Shaping a minibinder for malonate decarboxylase acyl carrier protein

The target is the malonate decarboxylase acyl carrier protein of Klebsiella pneumoniae. The site is a helix bearing both nonpolar and charged side chains, together with neighbouring loops and strands.

Target sequence: MEQITLSFPASRALSGRALAGVVGSGDMEVLYTAAQSATLNVQITTSVDNSQARWQALFDRLNLINGLPAGQLIIHDFGATPGVARIRIEQVFEEAAHA

Starting binder, 86 residues: DERRREFERRKRELLEEFRRSIGRASPRERAIAEALYDASSDAEVGNPRAARQLISALRDAARKWRSPALREQARELVRLFEELLQ

Predicted starting complex, target first:
Amino acid sequence: MEQITLSFPASRALSGRALAGVVGSGDMEVLYTAAQSATLNVQITTSVDNSQARWQALFDRLNLINGLPAGQLIIHDFGATPGVARIRIEQVFEEAAHA
Amino acid sequence: DERRREFERRKRELLEEFRRSIGRASPRERAIAEALYDASSDAEVGNPRAARQLISALRDAARKWRSPALREQARELVRLFEELLQ
């Protein structure tokens, strides 16, 4: 599996931690941990080679839609489609926003 | 070919209903619902793995949504995509 590290300016703050993803489903697992920082730091372990540009584009789109929250996002990806990856990430942000 | 056309027609109809329900959703529900709308719109007949991932995401969202309309539309979309797996 390949490791990818990304960092983005954060435009909002959340609190707590949230986990999204389905054990055994074969899409992805996402863990978000809020932090007092200027950035969202993203660490991705993925079964899809050479996918850094795809992940960059995904987060750029998420940033355009709603902005990104400060903290750390840890992703274990097993070949989620771009649409499902977006959903899983939005789920952890939504969960953290309503904790 | 006829089956593909029927699937796309039913998908379009369900997505129109879903879009209307999104318009009445809370801002918090709307972000996930719009992501699910986009993913459902892009789903193709020949990709069962993508269908399984989408079904899982729809079911997870439906369990958490408070809007009865959104929950019903998610269940209808799940039924549609389950047909791709048969």
């Amino acid at each position: 599996m390949e490791q990818i590290t990304l960092s983005f300016p954060a435009s909002r703050a959340l609190s707590g931690r949230a986990l999204a993803g389905v054990v055994g489903s074969g899409d992805m697992e996402v863990l978000y941990t809020a932090a007092q920082s200027a950035t969202l730091n993203v660490q991705i372990t993925t079964s899809v080679d050479n996918s850094q540009a795809r992940w960059q584009a995904l987060f750029d789109r998420l940033n355009l839609i709603n902005g990104l929250p400060a903290g750390q996002l840890i992703i274990h990806d097993f070949g989620a489609t771009p649409g499902v990856a977006r959903i899983r990430i939005e789920q952890v942000f939504e969960e953290a926003a309503h904790a | 070919d006829e089956r593909r056309r029927e699937f796309e027609r039913r998908k379009r109809e369900l997505l129109e209903e879903f879009r209307r329900s999104i318009g009445r959703a809370s801002p918090r529900e709307r972000a996930i619902a719009e992501a699910l709308y986009d993913a459902s719109s892009d789903a193709e007949v020949g990709n069962p793995r993508a269908a399984r991932q989408l079904i899982s995401a729809l079911r997870d969202a439906a369990r958490k949504w408070r809007s009865p309309a959104l929950r019903e539309q998610a269940r209808e979309l799940v039924r549609l995509f389950e047909e791709l797996l048969q």

All structures and binding effects here are calculated estimates that only experiments could confirm. The binder meets the target with its second and third helices. Each mutant makes one or more swaps in the baseline, the best binder so far.

How do arginine 49 to threonine and lysine 64 to tyrosine rate as changes to binding? Harmful, the prediction says. In the baseline, binder Arg49 hydrogen-bonds to the backbone of target Gly26, Phe78 and Gly79, while binder Lys64 forms a salt bridge with target Glu95. The mutant cannot be placed reliably, and neither swap can be blamed alone.

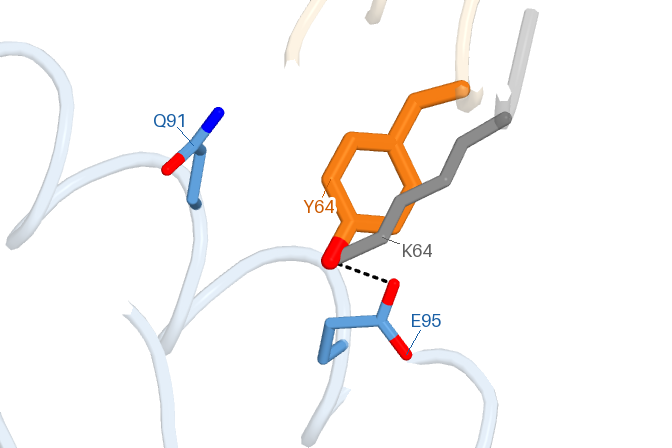
Lysine 64 to tyrosine near target Gln91 and Glu95, with the old side chain gray, the new one orange and target residues blue. In every panel, a dashed line is a polar contact in that particular model; the text follows the consensus of the predictions, so the two can differ.

How do glutamine 53 to arginine and glutamine 73 to phenylalanine alter recognition of the target? Predicted recognition is about unchanged, so the baseline stays. Binder Gln53 hydrogen-bonds to the backbone of target Gly79 and Thr81, whereas binder Gln73, in the fourth helix, has no lasting contact. The mutant's position is too uncertain to show what replaces those bonds.

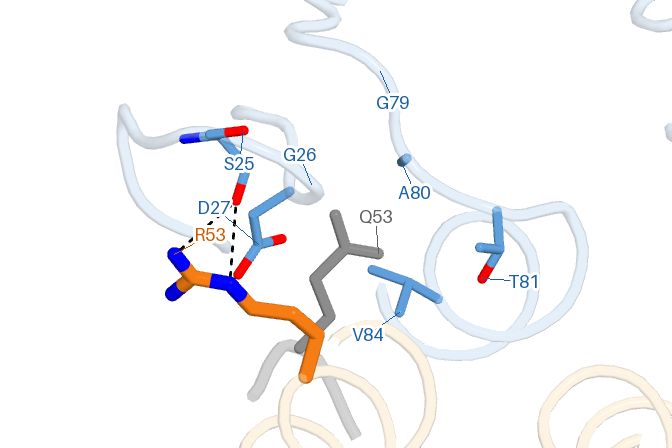
Glutamine 53 to arginine near target Asp27, Gly79, Thr81 and Val84.

Does valine 45 to alanine give a better, worse or equivalent binder? A worse one, as modelled. This binder loop residue has no steady hold on the target, and the mutant has no dependable placement, so contacts do not explain the loss.

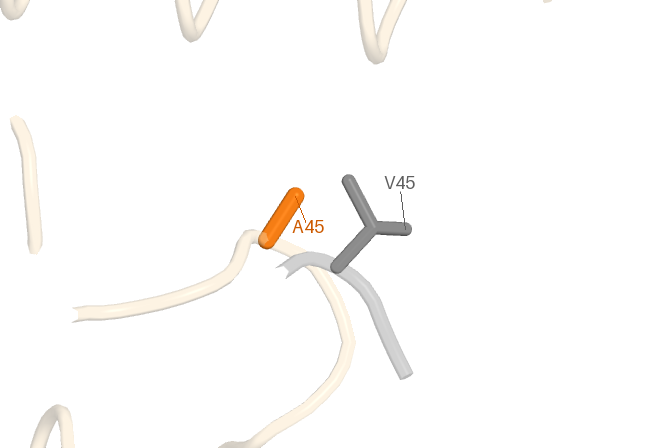
Valine 45 to alanine, with no target residue close enough to draw.

Do isoleucine 32 to valine and arginine 59 to glutamate improve or worsen binding? They are predicted to improve it, and both enter the baseline. The smaller valine, in the second helix, still rests against target Glu90, Gln91 and Glu94, while binder position 59 stays out of contact. Elsewhere, binder Ala35 gains packing against target Ile87 and binder Trp65 a hydrogen bond to target Glu94, though binder Arg49 loses some backbone bonds. The interface may settle differently, through either swap.

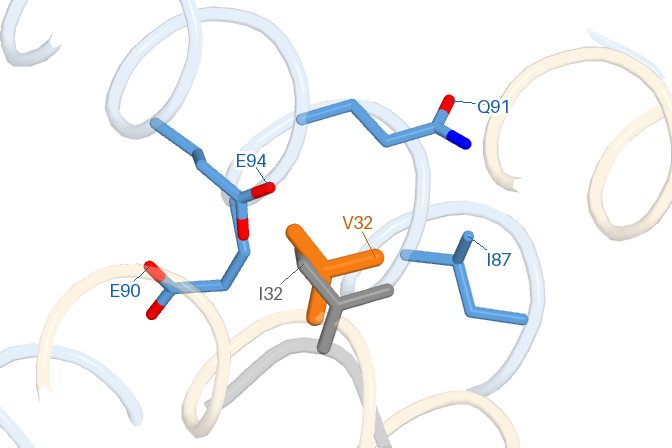
Isoleucine 32 to valine near target Ile87, Glu90, Gln91 and Glu94.

How would you rate serine 41 to arginine with alanine 50 to glutamate? Beneficial, by prediction, and both are kept. Binder Arg41, like the serine, has no stable target contact. Binder Glu50, in the third helix, now grazes target Thr81, and binder Ala39 regains a contact with target Gly83 that the previous step lost. These small changes do not reveal which swap matters.

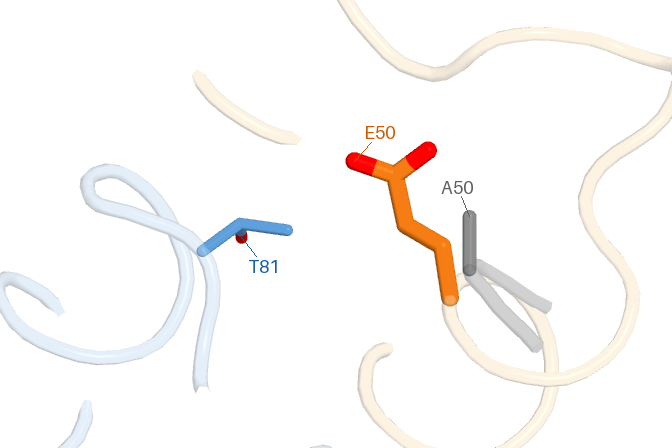
Alanine 50 to glutamate near target Thr81.

What does alanine 39 to phenylalanine do to recognition? Modelled recognition worsens greatly. The alanine's methyl group, on the second helix, lies against target Gly83. The ring also reaches target Val84 and Ile87, but binder Ser56 loses its hydrogen bond to target Arg88, and binder Arg28 leaves target His98. Glycine lets a neighbouring helix come very close, so bulk here probably disturbs the wider fit.

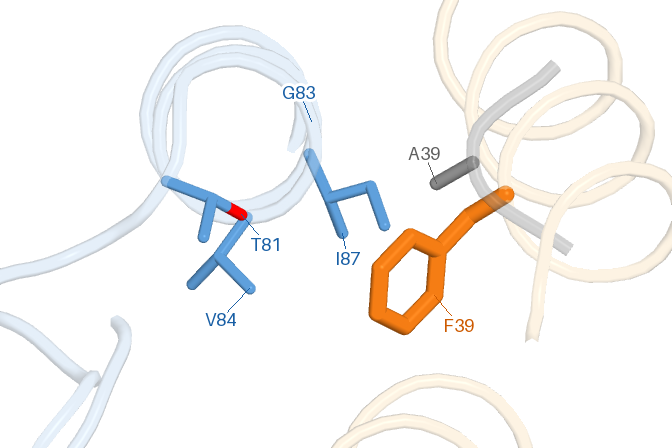
Alanine 39 to phenylalanine near target Gly83, Val84 and Ile87.

Is the binder better, worse or equivalent with glutamate 34 to tryptophan and tryptophan 65 to histidine? It is predicted to be worse. Before and after, binder position 34 only brushes target Arg86, and loop position 65 only brushes target Glu94. New polar contacts form elsewhere, but binder Glu29 comes close to target Glu94, and repulsion between them may contribute.

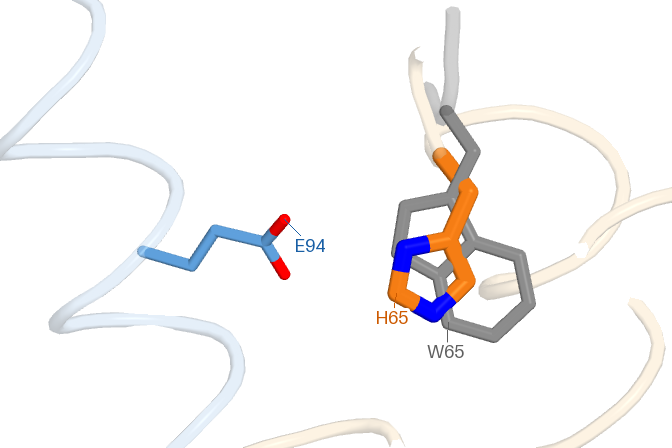
Tryptophan 65 to histidine near target Glu94.

Can you tell whether glutamine 53 to arginine, on its own, improves or worsens binding? It sharply worsens predicted binding. The glutamine, on the third helix, fits against target Gly26, Asp27 and Val84 and bonds to the Gly26 backbone. No trustworthy arrangement emerges with arginine. It may suit this spot poorly, but its earlier neutral showing, with a partner swap and a different baseline, suggests that the cost depends on context.

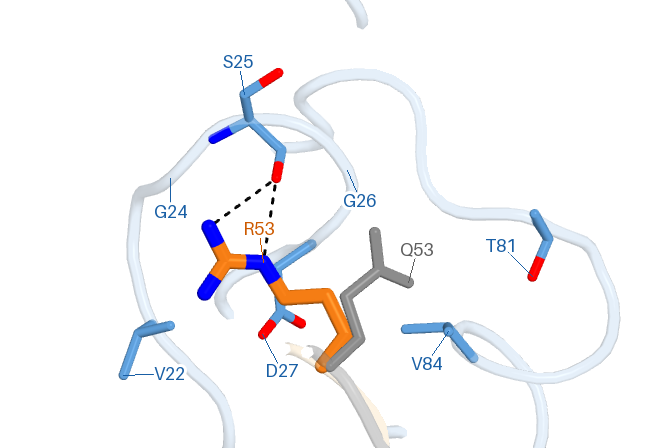
Glutamine 53 to arginine near target Gly26, Asp27, Thr81 and Val84.

How does leucine 36 to phenylalanine rate? It is expected to harm binding. Both side chains reach from the second helix to target Ile87, but with the ring, binder Ser56 and Asp60 lose their hydrogen bond and salt bridge to target Arg88. The extra bulk plausibly shifts the adjacent helix.

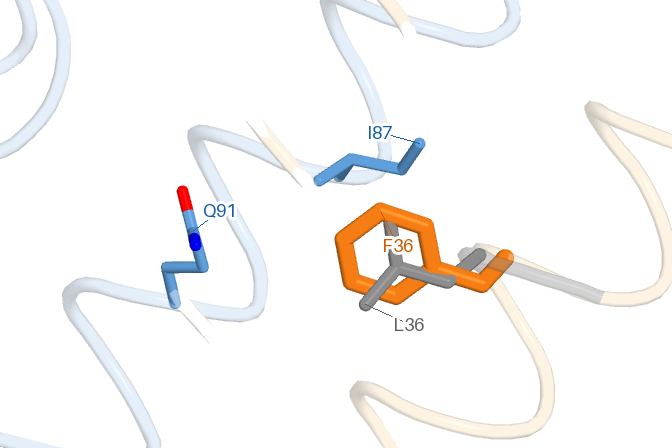
Leucine 36 to phenylalanine near target Ile87 and Gln91.

How does arginine 49 to glycine alter recognition? Computed recognition worsens. The arginine leans on target Gly26, a contact glycine does not keep, and the salt bridge from binder Lys64 to target Glu95 also goes. Glycine may additionally loosen the third helix.

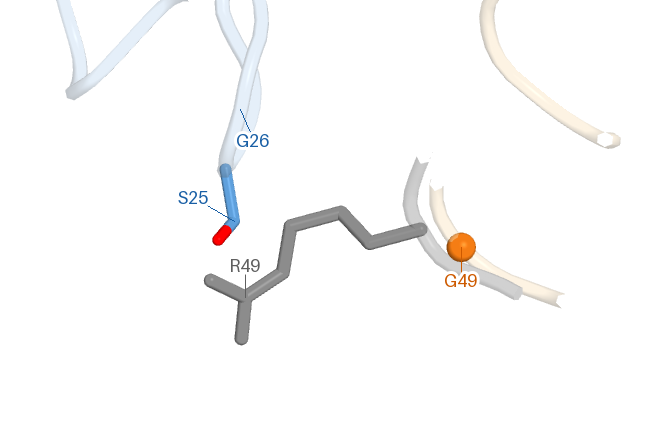
Arginine 49 to glycine near target Ser25 and Gly26.

Take alanine 39 to serine with alanine 61 to threonine: better binder, worse binder or equivalent? Far worse, as predicted. Binder Ala39 sits against target Gly83, and binder Ala61 just reaches target Gln91. Larger, more polar groups may fit badly, but the mutant's placement is uncertain and the swaps cannot be separated.

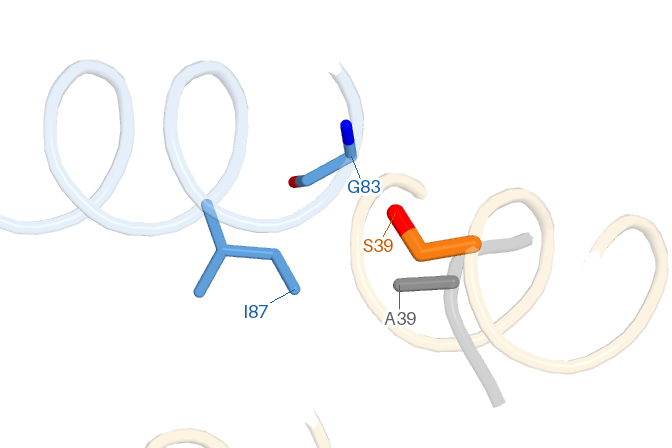
Alanine 39 to serine near target Gly83 and Ile87.

Do arginine 49 to glutamate and lysine 64 to serine improve or worsen binding? Neither; the prediction looks neutral, and the baseline stands. Binder Glu49 only skims target Ser25 and Gly26, and the serine gives up the salt bridge to target Glu95. New contacts from binder Glu50 and Gln53 to target Thr81 may compensate. Neither original residue appears indispensable.

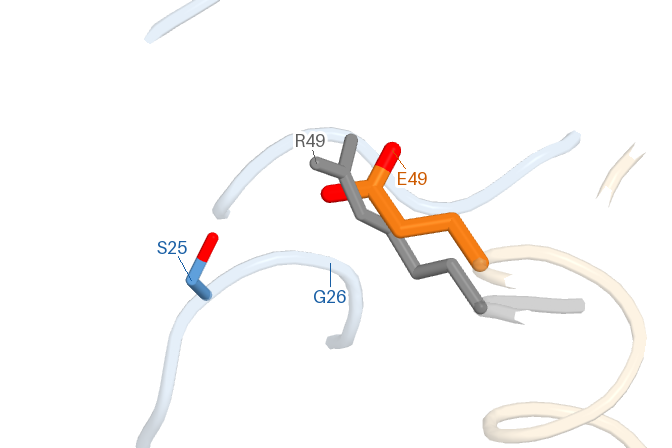
Arginine 49 to glutamate near target Ser25 and Gly26.

How would you rate alanine 39 to leucine with arginine 49 to tyrosine? Very harmful to modelled binding. The leucine still meets target Gly83, but the tyrosine loses target Gly26, and polar links to target Arg88 and Glu95 drop away. Crowding at binder position 39 would agree with the phenylalanine result, though the tyrosine may share the blame.

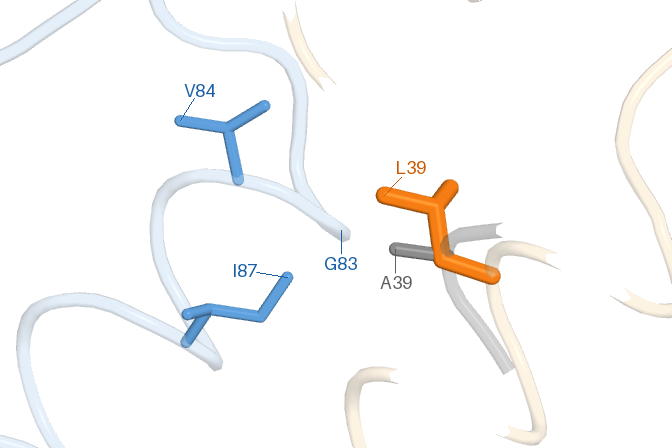
Alanine 39 to leucine near target Gly83, Val84 and Ile87.

How does recognition respond to alanine 35 to aspartate with glutamine 53 to arginine? It is predicted to worsen greatly. Binder Ala35 nestles against target Arg86 and Ile87, where a charge could be costly to bury. However, the arginine swap alone already does great damage to this baseline, and the mutant has no reliable bound position.

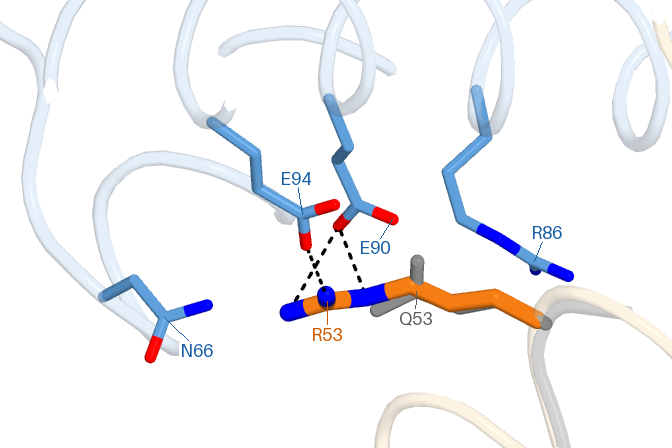
Glutamine 53 to arginine, with the old binder laid onto the new pose, near target Asn66, Arg86, Glu90 and Glu94.

Does glycine 46 to aspartate make a better, worse or equivalent binder? A better one, as computed, and it becomes the baseline. Neither loop residue holds a target contact, but binder Glu50 now packs against target Thr81, and binder Gln53 bonds to that residue's backbone. Replacing a flexible glycine may steady the loop leading into the third helix.

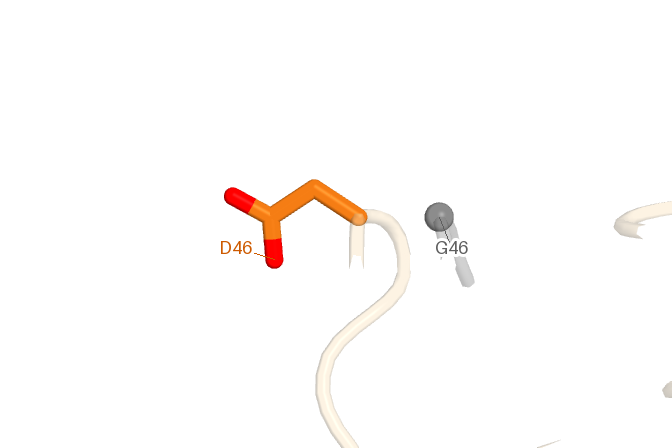
Glycine 46 to aspartate, with no target residue close enough to draw.

Do arginine 28 to glutamate and glutamine 53 to leucine improve or worsen binding? They greatly worsen predicted binding. The leucine still touches target Gly26, but its side chain cannot make glutamine's hydrogen bonds to the backbone of target Gly26, Gly79 and Thr81. Binder position 28 moves from target His98 to Ala97 and Glu94, bringing like charges together. Either swap could be costly.

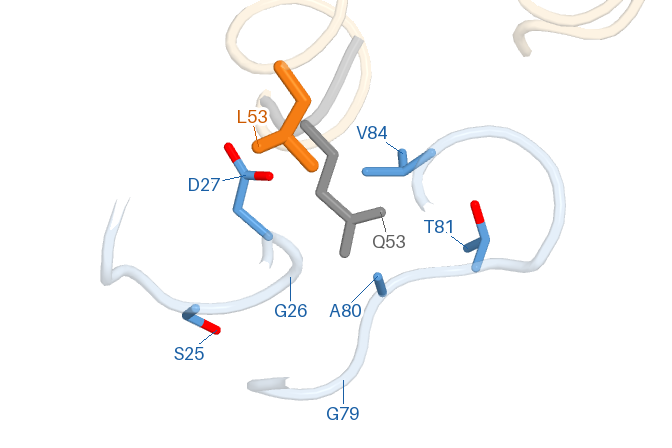
Glutamine 53 to leucine near target Gly26, Asp27, Gly79 and Thr81.

The best design carries isoleucine 32 to valine, serine 41 to arginine, glycine 46 to aspartate, alanine 50 to glutamate and arginine 59 to glutamate. It is predicted to bind far better than the start, with moderate confidence in the modelled interface.

Final sequence: DERRREFERRKRELLEEFRRSIGRASPRERAVAEALYDASRDAEVDNPREARQLISALEDAARKWRSPALREQARELVRLFEELLQ

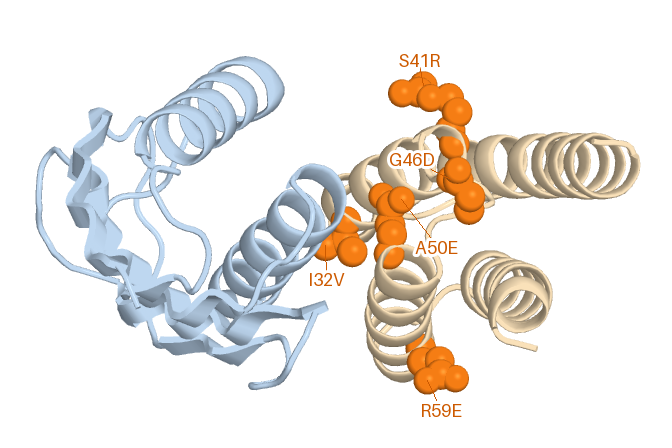
The final complex, with the target pale blue, the binder pale orange and side chains that differ from the start as orange spheres.

The predictions favor compact nonpolar side chains along the target helix: binder Ala39 against target Gly83, binder Ala35, Leu36 and Ala57 around target Ile87, and binder Val32 beside target Gln91. Around this core they favor glutamine at binder position 53 to bond with the target backbone, binder Asp38 opposite target Arg86, and binder Ser56 and Asp60 opposite target Arg88. Support for binder positions 38, 56, 57 and 60 comes from contacts alone, since none is swapped.

Away from direct contact, they prefer aspartate to glycine at binder position 46 and valine to alanine at 45. Binder positions 49 and 64 allow some change. The predictions argue against added bulk at 36 or 39, glycine at 49, and giving up the glutamine at 53.